Mutating a nanobody against a HEPN domain-containing protein

The target is a HEPN domain-containing protein from Actinomycetes, and the surface covered by the nanobody has three parts: a loop at the N-terminus, a proline-containing loop with the start of the helix that follows it, and one face of a helix near the C-terminus.

Target sequence: MPQWNQGRDRIDAFIARGAIEHVPASREAAEAELVRARTHLASARQLQDTDPEGAYTLAYDSARRALAAVLQNQGLRVTSRGGHVTVYEAVLAQLDPPLGSLLRPFNRMRARRNEIAYRSSETPAMTAEDVAADVPKVLALIEVAEKAIPNMPRY

Starting nanobody sequence: QVQLQESGGGLVQPGGSLRLSCAASGFTFSKYDMSWVRQAPGEGREWVSVIEGDNGDTYYVDSVKGRFTIARDNVKNTLYLLMDSLKSDDTAVYYCAKHDSPLEAIGNPYWGQGTQVTVSS

The two are predicted to dock like this:
Amino acid sequence: MPQWNQGRDRIDAFIARGAIEHVPASREAAEAELVRARTHLASARQLQDTDPEGAYTLAYDSARRALAAVLQNQGLRVTSRGGHVTVYEAVLAQLDPPLGSLLRPFNRMRARRNEIAYRSSETPAMTAEDVAADVPKVLALIEVAEKAIPNMPRY
Amino acid sequence: QVQLQESGGGLVQPGGSLRLSCAASGFTFSKYDMSWVRQAPGEGREWVSVIEGDNGDTYYVDSVKGRFTIARDNVKNTLYLLMDSLKSDDTAVYYCAKHDSPLEAIGNPYWGQGTQVTVSS
């Protein structure tokens, strides 16, 4: 499988500043993370009416795991220095285009999850409808990872 | 039968310009997202640019932003890539690609035969 050239300047910069580190590449481990992501999404659906904030947290974590799985298959891992934004930016740099429209909802979801975690009096309440609206977007991110993993070689 | 035929490649000096064309047939051109993908010898694919079928929104890989422009003519069923300020790193075979869906873009899109762009002094 040919090397993946798209986004290498961004990935190399993340590695150089310690936001991303090399780890052993494992397609099996990446696929196991996708199974966990689907489990978390299913749990979010069960909780959305009774605990919308908890459900959103699980849905968001499902999406984050899916993007991290793309990187794990390549032998990459985002460090605590990089944070969740680096997971998104690393995957986006490699897949936008053509998958940017499927990936960009993650960053809005990350911002919404942060608002919940650092709540102010002006923070809108999370509703079951908010969770339900984002569940299909999380599923699309899992599907992106499922498609990307067999088509992207180790870094 | 889906057919994509690229043209307009050639040899150009750094700083030069080219316009690539892709004649499309066998499908309702205006319905589908279209892209330019390039591949240099011994390297993997790079998705250079996408133009959406429904709204005409355009997206570019960072290395070509500000230099390349994707466009489509839904009357002539033709996709274009206007390339300005060409660099040696732009040397590649350029392919026109039709996407049935965004997910199919990275798996198994329909490809043209490609047109060679060579940037050398």

Residues are numbered sequentially along each chain, without an antibody numbering scheme. Every structure here is computed, and every effect on binding is a prediction drawn from the modelled interface, not a measurement.

In the starting design, the binder's framework meets the target's N-terminal loop, from Gln3 to Gln6. Binder Trp47 and Val50 rest against target Pro97 and Pro98, and the binder's CDR3 loop spans the surface from target Pro98 to Lys147. Each variant is compared with the parent sequence, meaning the best design up to that point.

1. In the presence of P102V, predicted binding to the target appears essentially unaffected. Binder Pro102, in CDR3, lies against target Leu102, and valine keeps that contact while also reaching target Leu99. Both side chains are compact and nonpolar, a reasonable match for leucines, but the added contact brings no clear benefit. The starting design remains the parent sequence.

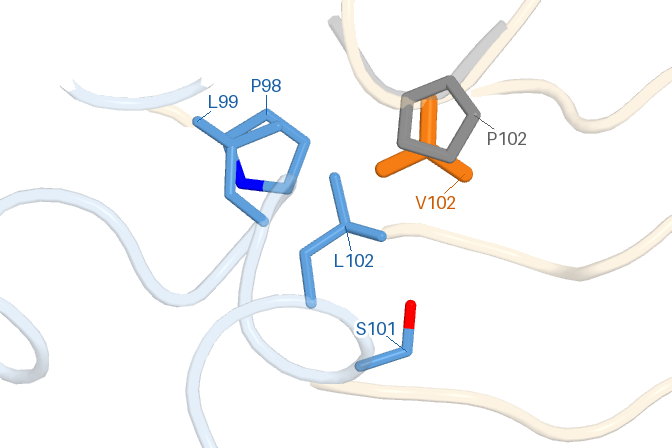
P102V beside target Pro98, Leu99, Ser101 and Leu102, with the old side chain in gray, the new one in orange and the target's residues in blue. Dashes in these pictures mark polar contacts in a single prediction; only those that persist from model to model count as bonds in the text.

2. The way I see it, G107Y is a large loss for predicted binding. Binder Gly107, in CDR3, only grazes target Lys147 and Asn151, and the tyrosine variant cannot be placed on the target with confidence. There may be too little room for a ring, or the loop may need a backbone shape that glycine adopts more easily. Glycine stays.

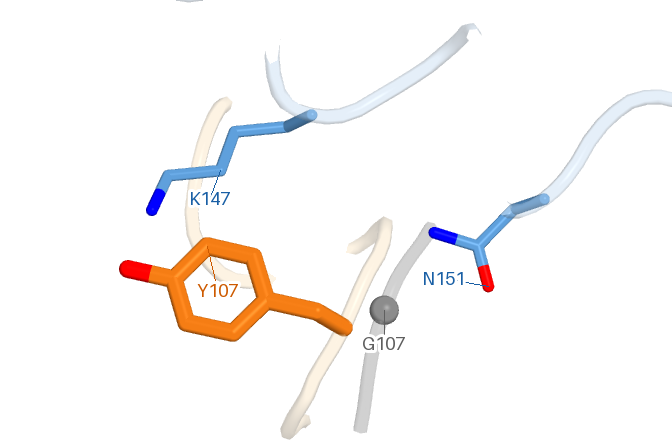
G107Y shown with target Lys147 and Asn151.

3. What P102Y produces, where the target is concerned, is much weaker predicted binding. The binder's proline sits against target Leu102, but no reliable arrangement emerges with tyrosine, so its contacts are unknown. Since valine is tolerated in this same parent sequence, the likely problem is the bulk of the aromatic ring. The mutation is dropped.

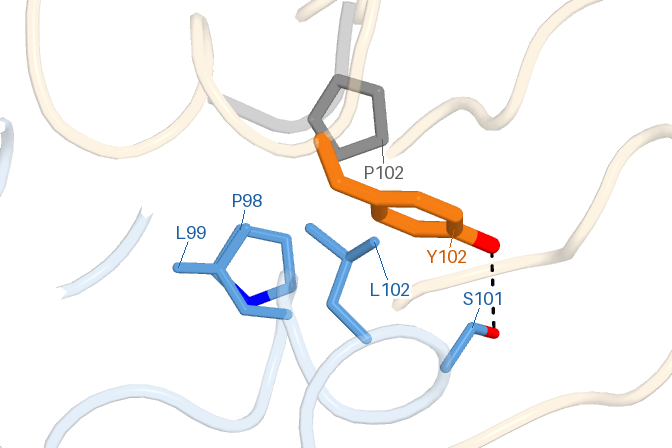
P102Y shown with target Pro98, Leu99, Ser101 and Leu102.

4. With A105L present, modelled binding appears sharply diminished. Binder Ala105, in CDR3, sets its methyl group against target Pro98, whereas the leucine variant has no dependable position on the target. Leucine is also nonpolar, which suggests that space is the limit here. Alanine is retained.

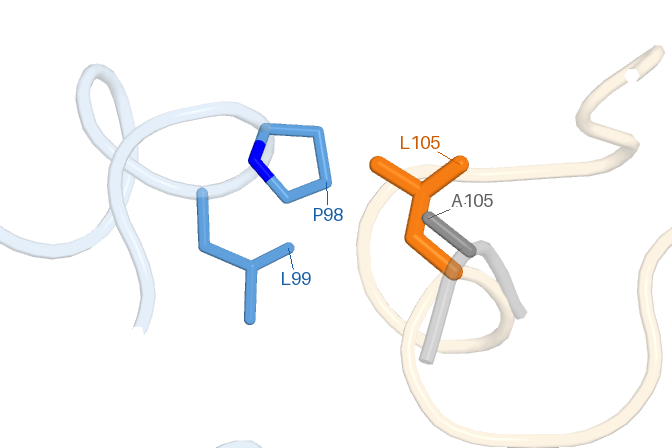
A105L shown with target Pro98 and Leu99.

5. I read I106W as a loss for predicted binding. Binder Ile106, in CDR3, touches target Pro98, Leu99 and Lys147, bridging the proline-containing loop and the C-terminal helix. The model with tryptophan is too uncertain to show new contacts. A broad, flat ring system plausibly fits this junction less well than a branched aliphatic chain, and the parent sequence keeps isoleucine.

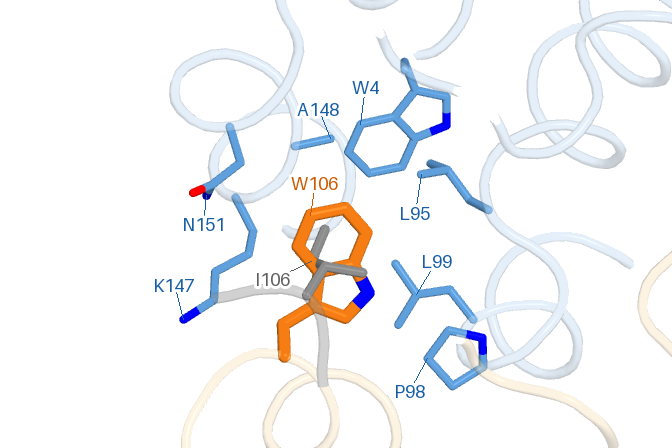
I106W among target residues including Trp4, Pro98, Leu99 and Lys147.

6. L103Y is expected to produce much weaker binding to the target. Binder Leu103, in CDR3, nestles among target Leu102, Glu143, Val144 and Lys147. Two of these are charged, but the carbon stretches of their side chains can still offer a leucine nonpolar surface. The tyrosine variant finds no convincing placement, perhaps because a longer, rigid side chain with a polar tip does not fit that space. Leucine stays.

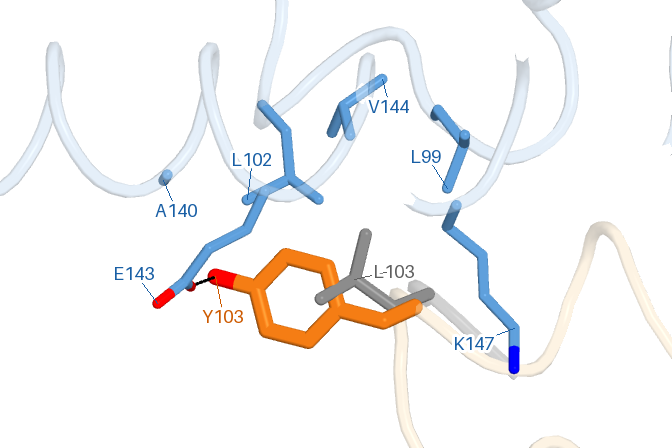
L103Y among target residues including Leu102, Glu143, Val144 and Lys147.

7. In the presence of D57N, predicted binding appears enhanced. Binder position 57 lies in CDR2, and neither aspartate nor asparagine makes a lasting contact with the target. Elsewhere, binder Glu43 now presses against target Asn5, its hydrogen-bonding partner. The mutation removes a negative charge with little change of shape, so an electrostatic or conformational effect is possible, but local contacts do not explain the gain. D57N joins the parent sequence.

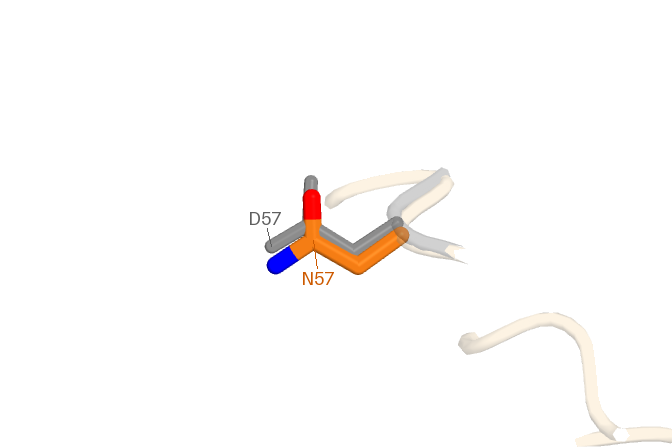
D57N on the binder, with no target residue near enough to be drawn.

8. As I see it, P102V, now made alongside D57N, is a loss for computed binding. In this parent sequence, binder Pro102 only brushes target Leu99 and Leu102, while valine makes fuller contact with both. Those contacts do not account for the decline. Notice that a mutation that looks neutral in one background can look costly in another. Proline is kept.

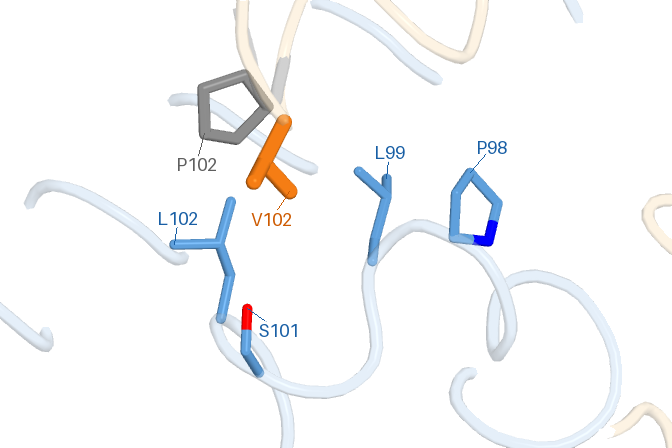
P102V in the D57N background, with target Pro98, Leu99, Ser101 and Leu102.

9. What E104Y produces is far weaker predicted binding. Binder Glu104, in CDR3, forms a salt bridge with target Lys147. Tyrosine has no negative charge to offer that lysine, and the variant cannot be positioned reliably. Losing the charge pair is the natural inference, although the added bulk may contribute too. Glutamate stays.

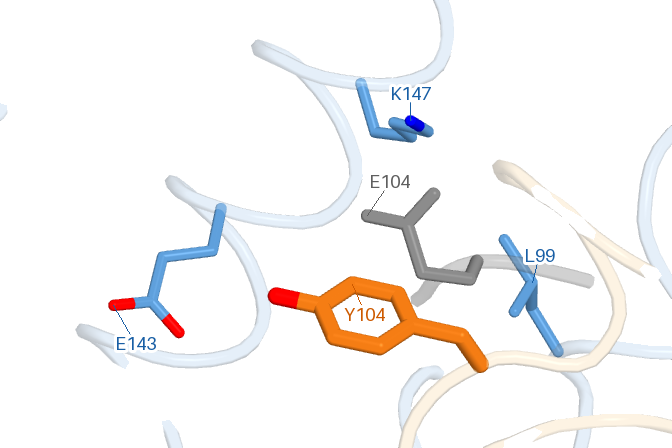
E104Y, with the variant overlaid on the earlier design's pose, beside target Leu99, Glu143 and Lys147.

10. With D100K in place, modelled binding appears enhanced. Binder position 100 is in CDR3, yet neither aspartate nor lysine touches the target consistently. A salt bridge elsewhere, between binder Asp62 and target Arg10, even disappears, so the contacts leave the gain unexplained. Like D57N, this mutation shifts the binder's charge in the positive direction, which may matter at a distance, though it could also alter how the loop sits. The parent sequence now carries D57N and D100K.

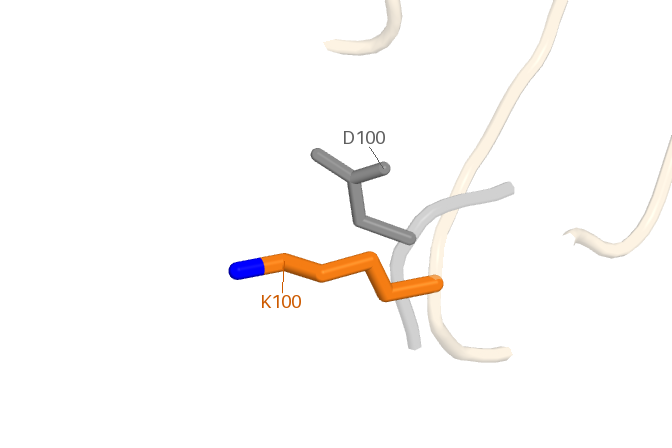
D100K on the binder, with no target residue close enough to appear.

11. To my eye, P102G is a large loss for predicted binding. Binder Pro102 lightly touches target Pro98, Leu99, Ser101 and Leu102, and with glycine there is no trustworthy model of the complex. Glycine removes the nonpolar side chain and frees the backbone, either of which might unsettle the loop next to binder Leu103. The mutation is not carried forward.

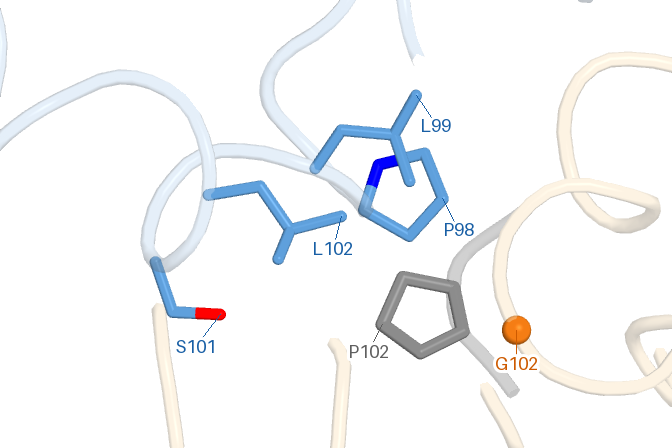
P102G shown with target Pro98, Leu99, Ser101 and Leu102.

12. Where the target is concerned, P102S produces much weaker computed binding. In place of proline's light contacts with the stretch from target Pro98 to Leu102, the serine variant offers no arrangement certain enough to interpret. Serine is small, so crowding is an unlikely cause. Its hydroxyl may be poorly suited to the neighbouring target leucines. The parent sequence is unchanged.

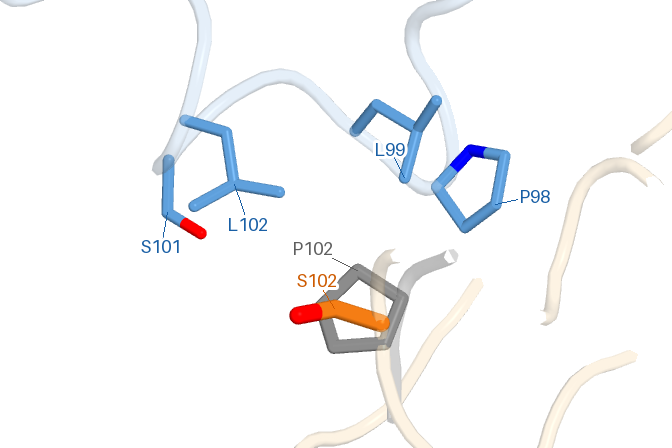
P102S shown with target Pro98, Leu99, Ser101 and Leu102.

13. In the presence of Y59W, predicted binding appears diminished. In the current parent sequence, binder Tyr59, in CDR2, skims target Pro97 and Arg104, while tryptophan lies more fully against that arginine. Aromatic rings often pair well with arginine, so the contacts give no obvious reason for the loss. Tyrosine is retained.

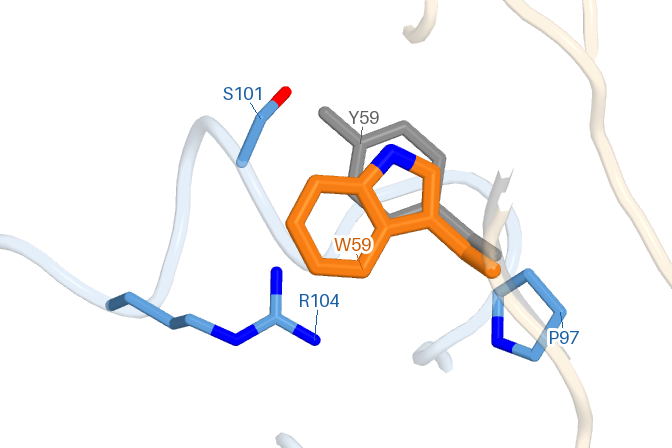
Y59W shown with target Pro97, Ser101 and Arg104.

14. I take I106V to be a loss for modelled binding. Valine, one carbon shorter than the binder's isoleucine, still meets target Leu99 and Lys147 but loses target Pro98. The framework contacts shift as well: binder Arg45 gains a backbone hydrogen bond with target Asn5, while binder Gly44 loses its backbone bond with target Gln3 and binder Glu43 no longer presses against Asn5. Taken with I106W, this suggests that the site suits the size of isoleucine, which stays.

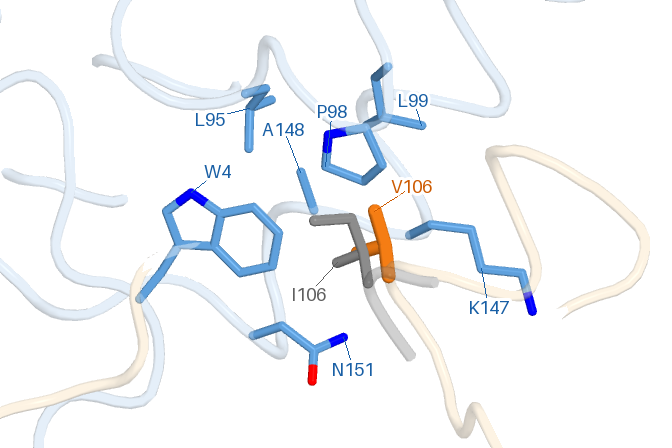
I106V among target residues including Trp4, Pro98, Leu99 and Lys147.

15. What P102A produces is essentially unaltered predicted binding. The glancing contacts of binder Pro102 give way to a methyl group resting on target Leu99. Proline's ring therefore seems dispensable, and the contrast with glycine and serine suggests that a small nonpolar side chain is what matters. With no clear gain, the parent sequence keeps proline.

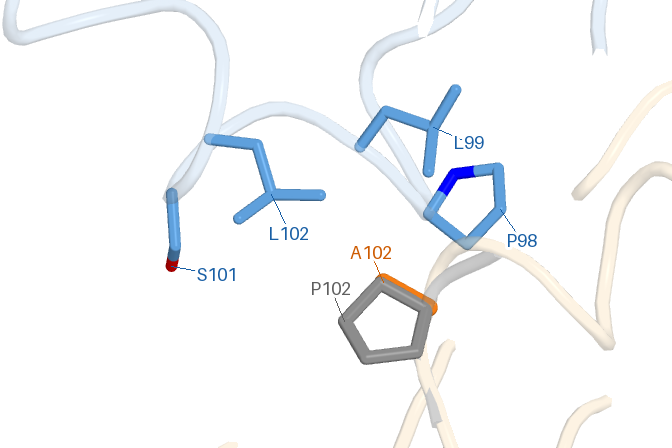
P102A shown with target Pro98, Leu99, Ser101 and Leu102.

The best design overall is the starting nanobody with D57N and D100K. It is predicted to bind far better than the start, although confidence in its modelled interface is only moderate.

Final sequence: QVQLQESGGGLVQPGGSLRLSCAASGFTFSKYDMSWVRQAPGEGREWVSVIEGDNGNTYYVDSVKGRFTIARDNVKNTLYLLMDSLKSDDTAVYYCAKHKSPLEAIGNPYWGQGTQVTVSS

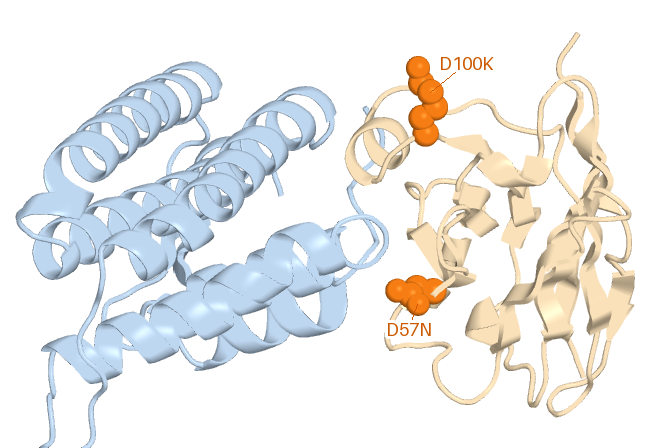
The whole final complex, with the target in pale blue, the binder in pale orange and the side chains that differ from the start as orange spheres.

For this target, the predictions favor a binder that uses both its framework and CDR3. Binder Glu43 and the backbones of Gly44 and Trp47 hydrogen-bond to target Asn5, Gln3 and Gln6, respectively, and binder Glu46 and Val61 also lie against that Gln6. Binder Trp47 and Val50 provide nonpolar cover for target Pro97 and Pro98, with Trp47 also meeting target Trp4. None of these binder positions is mutated here, so the case for them rests on modelled contacts alone.

In the binder's CDR3, the predictions favor medium-sized aliphatic side chains at Leu103 and Ile106, a negative charge at Glu104 facing target Lys147, and very small residues at Ala105 and Gly107. Position 102 does best with proline or alanine, while valine is neutral or worse depending on the background, and glycine, serine and tyrosine fare very poorly. The predictions argue against adding bulky side chains anywhere from 102 to 107, shortening Ile106 or enlarging Tyr59. The predicted gains come from keeping the contacting residues and replacing two aspartates outside the direct interface, with asparagine at binder position 57 and lysine at 100.